# Editing a minibinder against a LUD domain-containing protein

Target sequence: MTHKQAAFAATAKSIIKNLEKRGMEGYFFENSASCVDAVLSSIPENSSISWGGSETIKESGLMDKISQGSYQLIDRFSASSPEESRELYAKSVLSDYYLMSSNAITLGGELVNIDGSGNRVACLIHGPRNVIILAGMNKIVTDVGTGIERVRNFAAPPNAHRLNRQTPCLANGSCGDCLSPDCMCNHIVITRRSGIQGRIKVYFIAEELGY

Starting binder sequence: SLDFYERLAERMEEAESVDEALDAVKEMVAERAEEEGESPSDYAVIVLYMVKIYLEEQGLSDEEILERLAEVSVSLGGDDPESARRVAELIVSS

Predicted complex (target, then binder):
Amino acid sequence: MTHKQAAFAATAKSIIKNLEKRGMEGYFFENSASCVDAVLSSIPENSSISWGGSETIKESGLMDKISQGSYQLIDRFSASSPEESRELYAKSVLSDYYLMSSNAITLGGELVNIDGSGNRVACLIHGPRNVIILAGMNKIVTDVGTGIERVRNFAAPPNAHRLNRQTPCLANGSCGDCLSPDCMCNHIVITRRSGIQGRIKVYFIAEELGY
Amino acid sequence: SLDFYERLAERMEEAESVDEALDAVKEMVAERAEEEGESPSDYAVIVLYMVKIYLEEQGLSDEEILERLAEVSVSLGGDDPESARRVAELIVSS
Repeated sequence: MTHKQAAFAATAKSIIKNLEKRGMEGYFFENSASCVDAVLSSIPENSSISWGGSETIKESGLMDKISQGSYQLIDRFSASSPEESRELYAKSVLSDYYLMSSNAITLGGELVNIDGSGNRVACLIHGPRNVIILAGMNKIVTDVGTGIERVRNFAAPPNAHRLNRQTPCLANGSCGDCLSPDCMCNHIVITRRSGIQGRIKVYFIAEELGY
Repeated sequence: SLDFYERLAERMEEAESVDEALDAVKEMVAERAEEEGESPSDYAVIVLYMVKIYLEEQGLSDEEILERLAEVSVSLGGDDPESARRVAELIVSS
């Protein structure tokens, strides 16, 4: 076992123990393919499934696999109007499984998420019966403060540029905690624990995925 | 990338001393973070576990490992020394 493999395994093992103390579940897989197989095996046929926007979920191959399976897909991103978008969000709240990633996960087992519209973090907080989080090892941070800074400084400035947003973080290359109308950091959510035992299930993948 | 962590492990193994290895780690993480538009702190947890494993292989005591992890943690994360020590303690005890 290489130093890299040993470090990934040790990190995941430690965080999983902390997630469990916080009422969540944690799992570790060496690659996306084995992780996706395990996730699919855990989801009963004909379950309703919705998801948040996530490069991690796409890069893992999970979306391709659920599209081929016998599931009731609630595709919020297919909406053709604001009214349809609202209806699909309501259906997502009632889903059996909600798939997403976390912007950061602390060594202590906390989840840190920053969201604009709030659809993703709302489903994380409450509604879906099960929340499945896929996370590459690049999402792991030491603590909540570092997690908030990682998301503000790493995700916000590059995403503001990529999405052609007019924010002070573009000018400075770092988050200044601005109140610009174009700011994408409307919601900062720290999940300290799950009040519903096992509802939140975190799958670590020994790869770098997403932002 | 995963390739970065493999290169990091190789560089530590090539070092002629613990000090040289840790200096290389700090430099490589800082350089990688700059290239990717990230903070060195984004690498901290995995790198600190790699350093712990390396130091154990070099025969350092738990006390010596704790000191070195705290030192590296400050360099990677930029938090105050007390916070860096707490992170190091969590990693050593895990």

The target is a LUD domain-containing protein from the Terrabacteria group. The site combines a helix near its N-terminus (H3 to S14), a nonpolar loop patch (L107, I140, V141, T142) and a second helix bearing R150 and F154. The 94-residue binder lays helix 3 across this surface, flanked by helices 1 and 5.

All structures and binding effects here come from computation, not experiment. Each variant is built from and compared with the parent sequence, meaning the best design up to that point.

## Y to L at position 49

Binder Y49, in helix 3, rests on target A7, A10 and T11 and hydrogen-bonds to S14. Leucine may render the binder far less potent than the parent sequence, and is dropped. No reliable bound arrangement emerges, suggesting that a smaller, branched side chain cannot replace the ring.

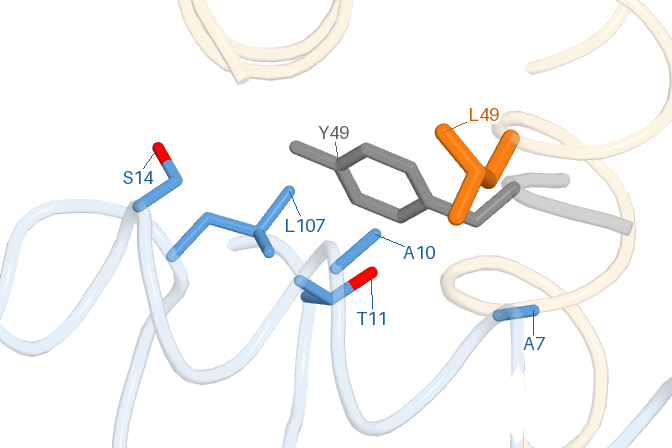
Y to L at position 49 near target A7, A10, T11, S14 and L107, with the old side chain gray, the new one orange and target residues blue. Throughout, dashed lines are the polar contacts of just the one model drawn; a bond that most other predictions lack is treated as absent in the text.

## D to I at position 42

Binder D42, in helix 3, lies against target R150. Isoleucine improves predicted affinity and joins the parent sequence. It touches both R150 and F154, so a nonpolar side chain probably suits this spot better than an acid.

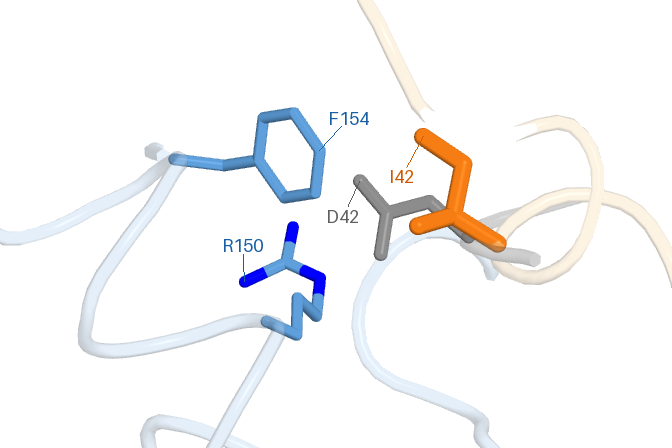
D to I at position 42, with target R150 and F154.

## I to V at position 53

Binder I53, farther along helix 3, contacts target H3, A6 and A7. Carrying valine, the binder is predicted to bind worse, so isoleucine stays. V53 misses A7, and binder Y5 loses target F8, although binder Y54 gains H3. The extra carbon likely helps cover the small alanines.

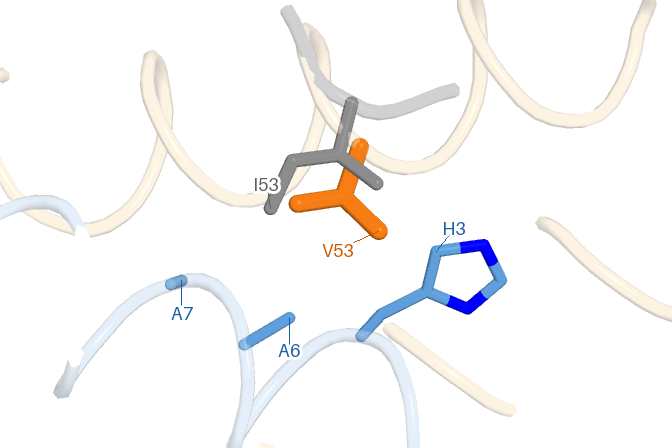
I to V at position 53, with target H3, A6 and A7.

## M to R at position 50

Binder M50, in helix 3, sits on target A7. Arginine may make the binder much less potent and is discarded. The complex cannot be modelled with confidence, plausibly because a bulky, charged group fits poorly against alanine's methyl.

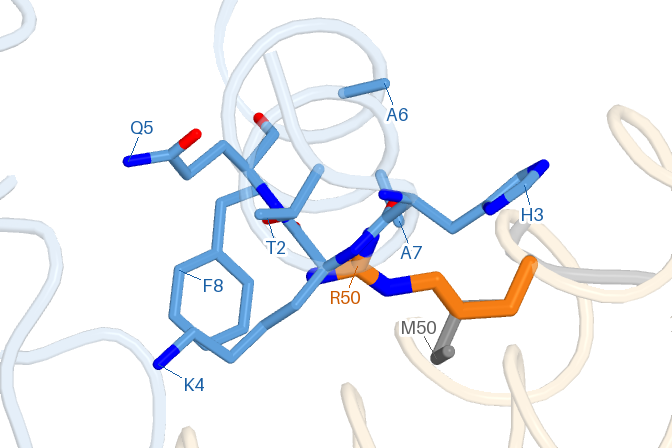
M to R at position 50, overlaid on the parent's pose, with target residues T2 through F8.

## S to K at position 41

Binder S41, in helix 3, only grazes target T146. Lysine raises predicted affinity and is carried forward. It lies along T146 and forms a salt bridge with E149, so length and positive charge both appear useful.

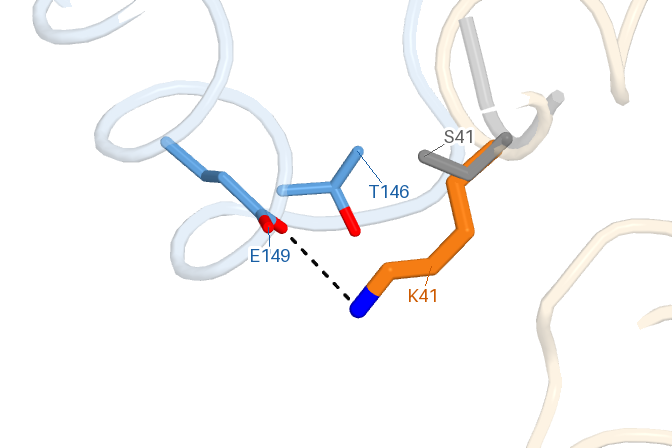
S to K at position 41, with target T146 and E149.

## I to L at position 46

Binder I46, in helix 3, meets target F8 and T11. With leucine, the binder is expected to bind like the parent sequence, which is retained. L46 keeps both contacts and adds M137, suggesting that this nonpolar surface accepts either shape.

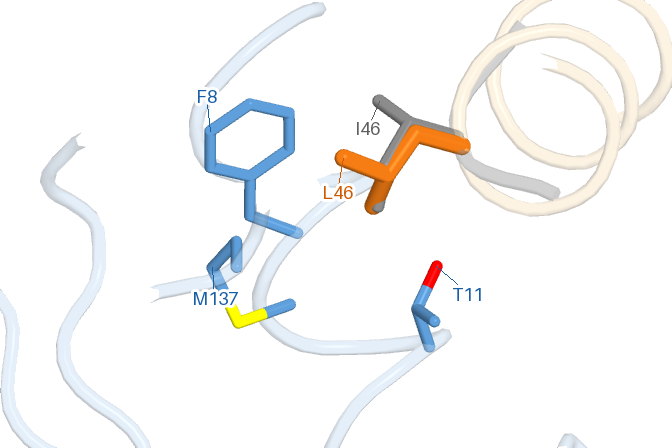
I to L at position 46, with target F8, T11 and M137.

## E to L at position 6

Binder E6, in helix 1, lies against target K4 and forms a salt bridge with it. Leucine may leave the binder far less potent and is not kept. It still touches K4, but the salt bridge disappears, as does the hydrogen bond from binder E13 to target H3. Added contacts from binder M50, I53 and Y54 apparently cannot make up for these polar interactions.

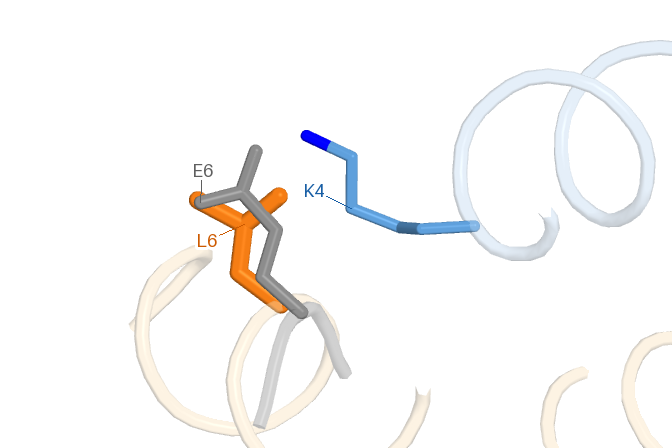
E to L at position 6, with target K4.

## S to Y at position 94

S94, the binder's last residue, brushes target S14. Tyrosine weakens predicted affinity, so serine stays. Y94 spreads over target A10, K13, S14 and K17, while binder I42 loses R150. The ring may shift the binder unfavorably, though the contacts do not settle this.

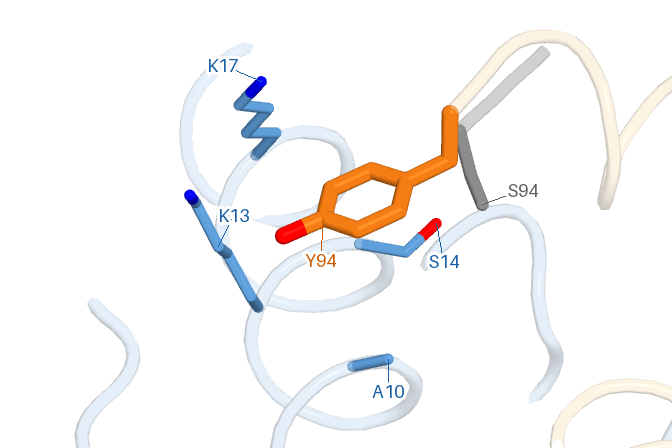
S to Y at position 94, with target A10, K13, S14 and K17.

## Y to F at position 49

This edit removes the hydroxyl from binder Y49, which contacts target A7, A10 and T11 and hydrogen-bonds to S14. Carrying phenylalanine, the binder is predicted to bind better, and the edit is adopted.

F49 covers A10, T11, S14 and L107. Binder I91 and S94 settle against L107 and S14 respectively, while I46 loses T11. Together with the leucine variant, this suggests that the ring matters more than the hydrogen bond.

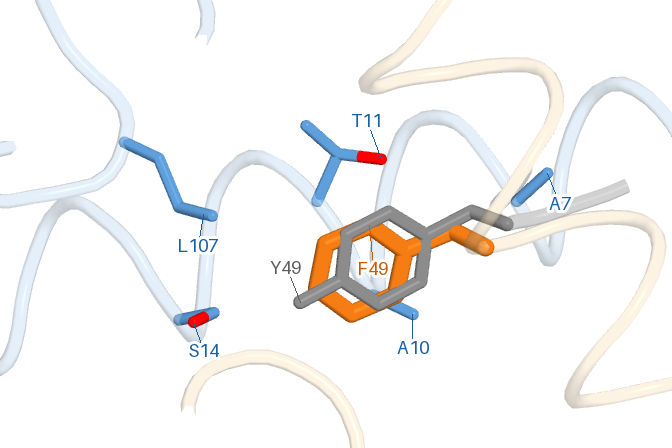
Y to F at position 49, with target A7, A10, T11, S14 and L107.

## F to H at position 49

Binder F49 now spans target A10, T11, S14 and L107. Histidine may render the binder less potent, so phenylalanine remains. H49 keeps A10 and T11 and hydrogen-bonds to T11, but loses S14 and L107. Its ring is probably too small and polar.

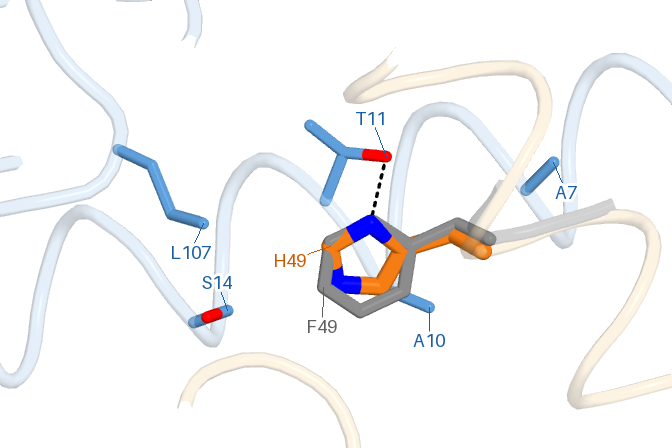
F to H at position 49, with target A7, A10, T11, S14 and L107.

## E to R at position 13 and L to A at position 90

Binder E13, in helix 1, touches and hydrogen-bonds to target H3, while L90, in helix 5, rests on L107. The pair leaves predicted affinity about as it is and is not adopted. Both new residues make only glancing contact. Neither original interaction seems essential, although opposing effects could cancel.

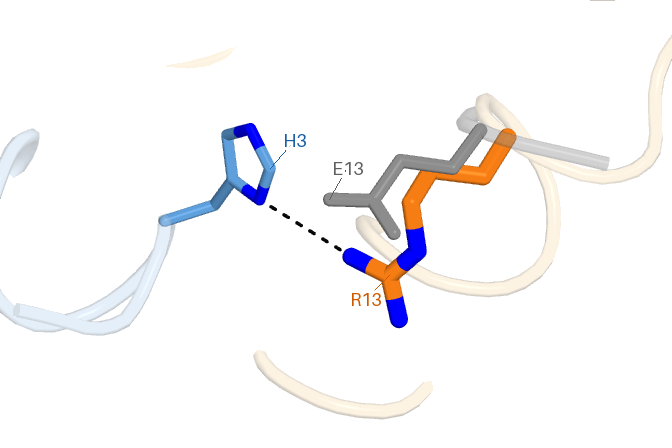
E to R at position 13, with target H3.

## E to Q at position 6 and V to I at position 45

Binder E6 pairs with target K4, and V45, in helix 3, nestles among L107, I140, V141 and T142. Carrying both edits, the binder is expected to bind far worse, and neither is kept.

Q6 merely skims T2 and K4. I45 keeps valine's partners, but binder V87 loses T142 and I91 loses L107. The missing charge echoes the leucine variant at position 6, yet crowding at position 45 could also contribute.

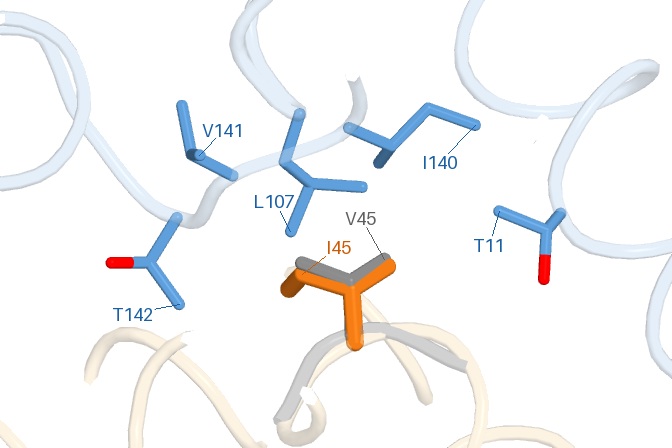
V to I at position 45, with target T11, L107, I140, V141 and T142.

## I to Y at position 91

Binder I91, in helix 5, leans on target L107. Tyrosine may render the binder much less potent and is set aside. It still touches L107, while binder S94 loses S14 and I46 regains T11. These shifts hardly explain so large a drop, though the ring may be too bulky.

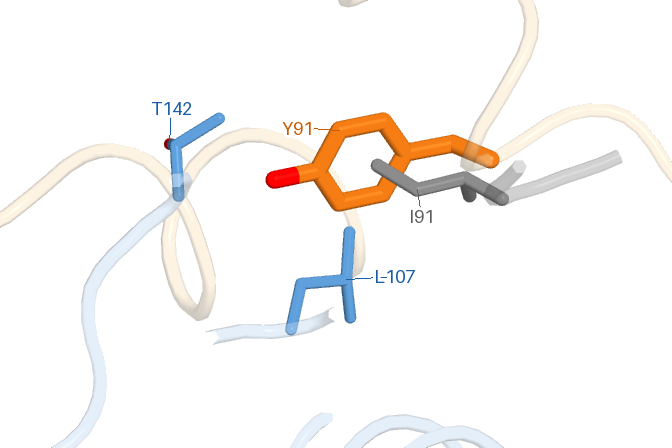
I to Y at position 91, with target L107 and T142.

## K to R at position 41

In the current parent's model, binder K41 only skims target T146. Arginine leaves predicted affinity essentially unchanged, so lysine stays. R41 forms a salt bridge with E149, as lysine did earlier, suggesting that either long, basic side chain serves.

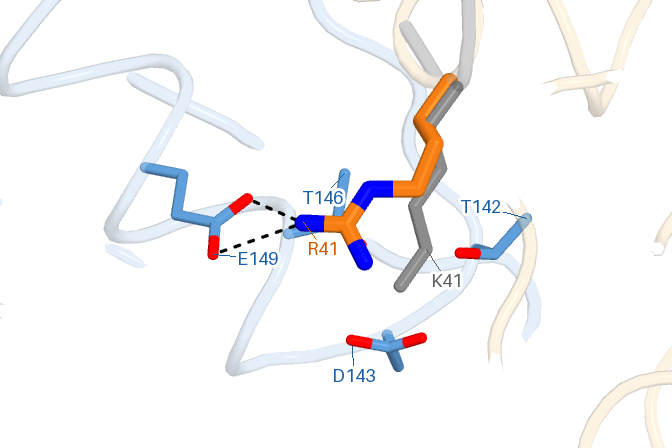
K to R at position 41, with target T142, D143, T146 and E149.

## I to V at position 42

Binder I42 now has just a faint contact with target I140. With valine, the binder is predicted to bind about as well, and the parent sequence stands. V42 rests on F154, consistent with nonpolar character mattering more than exact size.

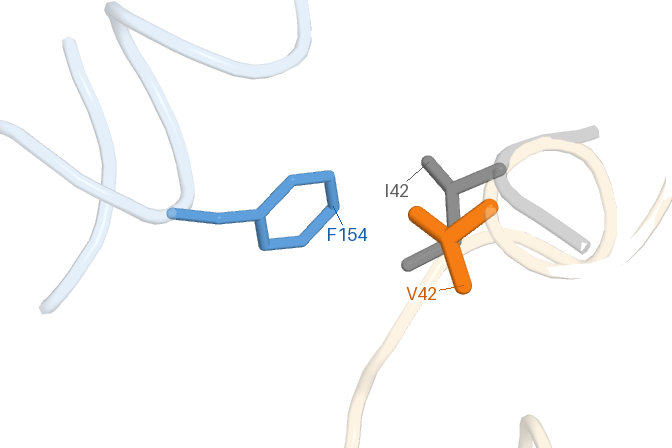
I to V at position 42, with target F154.

## M to L at position 12 and E to Y at position 13

In binder helix 1, M12 has no consistent target contact, while E13 touches and hydrogen-bonds to target H3. Together the edits may render the binder more potent, and both enter the parent sequence.

L12 likewise has no lasting contact, and Y13 lies against H3 without the hydrogen bond. Binder I53 loses A7, and E57 loses its hydrogen bond to H3. Ring packing on histidine could help, as could leucine's effect on the binder's helix, but neither edit is tested alone.

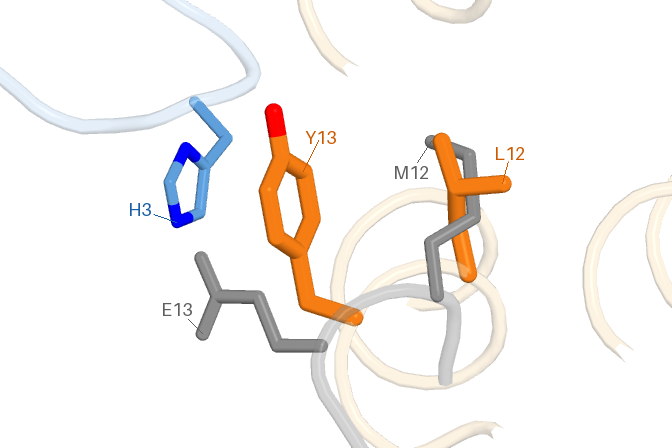
E to Y at position 13 and M to L at position 12, with target H3.

## A to Q at position 44

Binder A44, in helix 3, lightly brushes target T142. Glutamine leaves predicted affinity about level and is not retained. Q44 hydrogen-bonds to T142 and binder K41 pairs with D143, but V45 loses V141 and S94 loses S14. The gains and losses may offset each other.

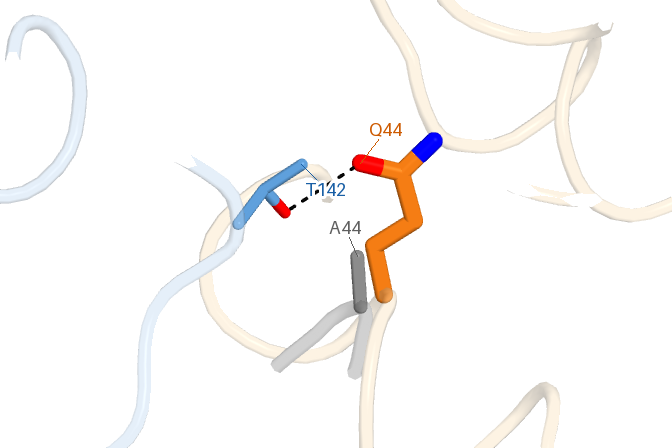
A to Q at position 44, with target T142.

## The resulting design

The best design carries L12, Y13, K41, I42 and F49. It is predicted to bind far better than the start, with a confidently modelled interface.

Final binder sequence: SLDFYERLAERLYEAESVDEALDAVKEMVAERAEEEGESPKIYAVIVLFMVKIYLEEQGLSDEEILERLAEVSVSLGGDDPESARRVAELIVSS

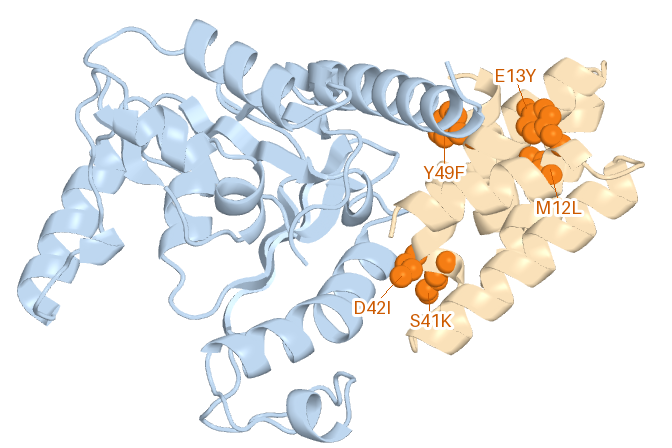
The final complex, with the target pale blue, the binder pale orange and side chains that differ from the start as orange spheres.

## What this target wants from a binder

The predictions favor a nonpolar face on binder helix 3. That means phenylalanine at 49 over target A10, T11, S14 and L107, methionine at 50 on A7, and isoleucine at 53 by A6. Position 46 takes isoleucine or leucine against target F8, and 42 takes isoleucine or valine. Binder V45 and I91 cover the target's L107 patch and are best left alone.

Around this face, the predictions favor glutamate at binder position 6 for target K4, and lysine or arginine at 41 near E149. Binder L12 and Y13, the latter beside target H3, are supported only as a pair.

They disfavor removing the charge at 6, using leucine or histidine at 49, placing arginine at 50, shortening 53, and putting tyrosine at 91 or 94. An extra contact or hydrogen bond does not by itself ensure better predicted binding.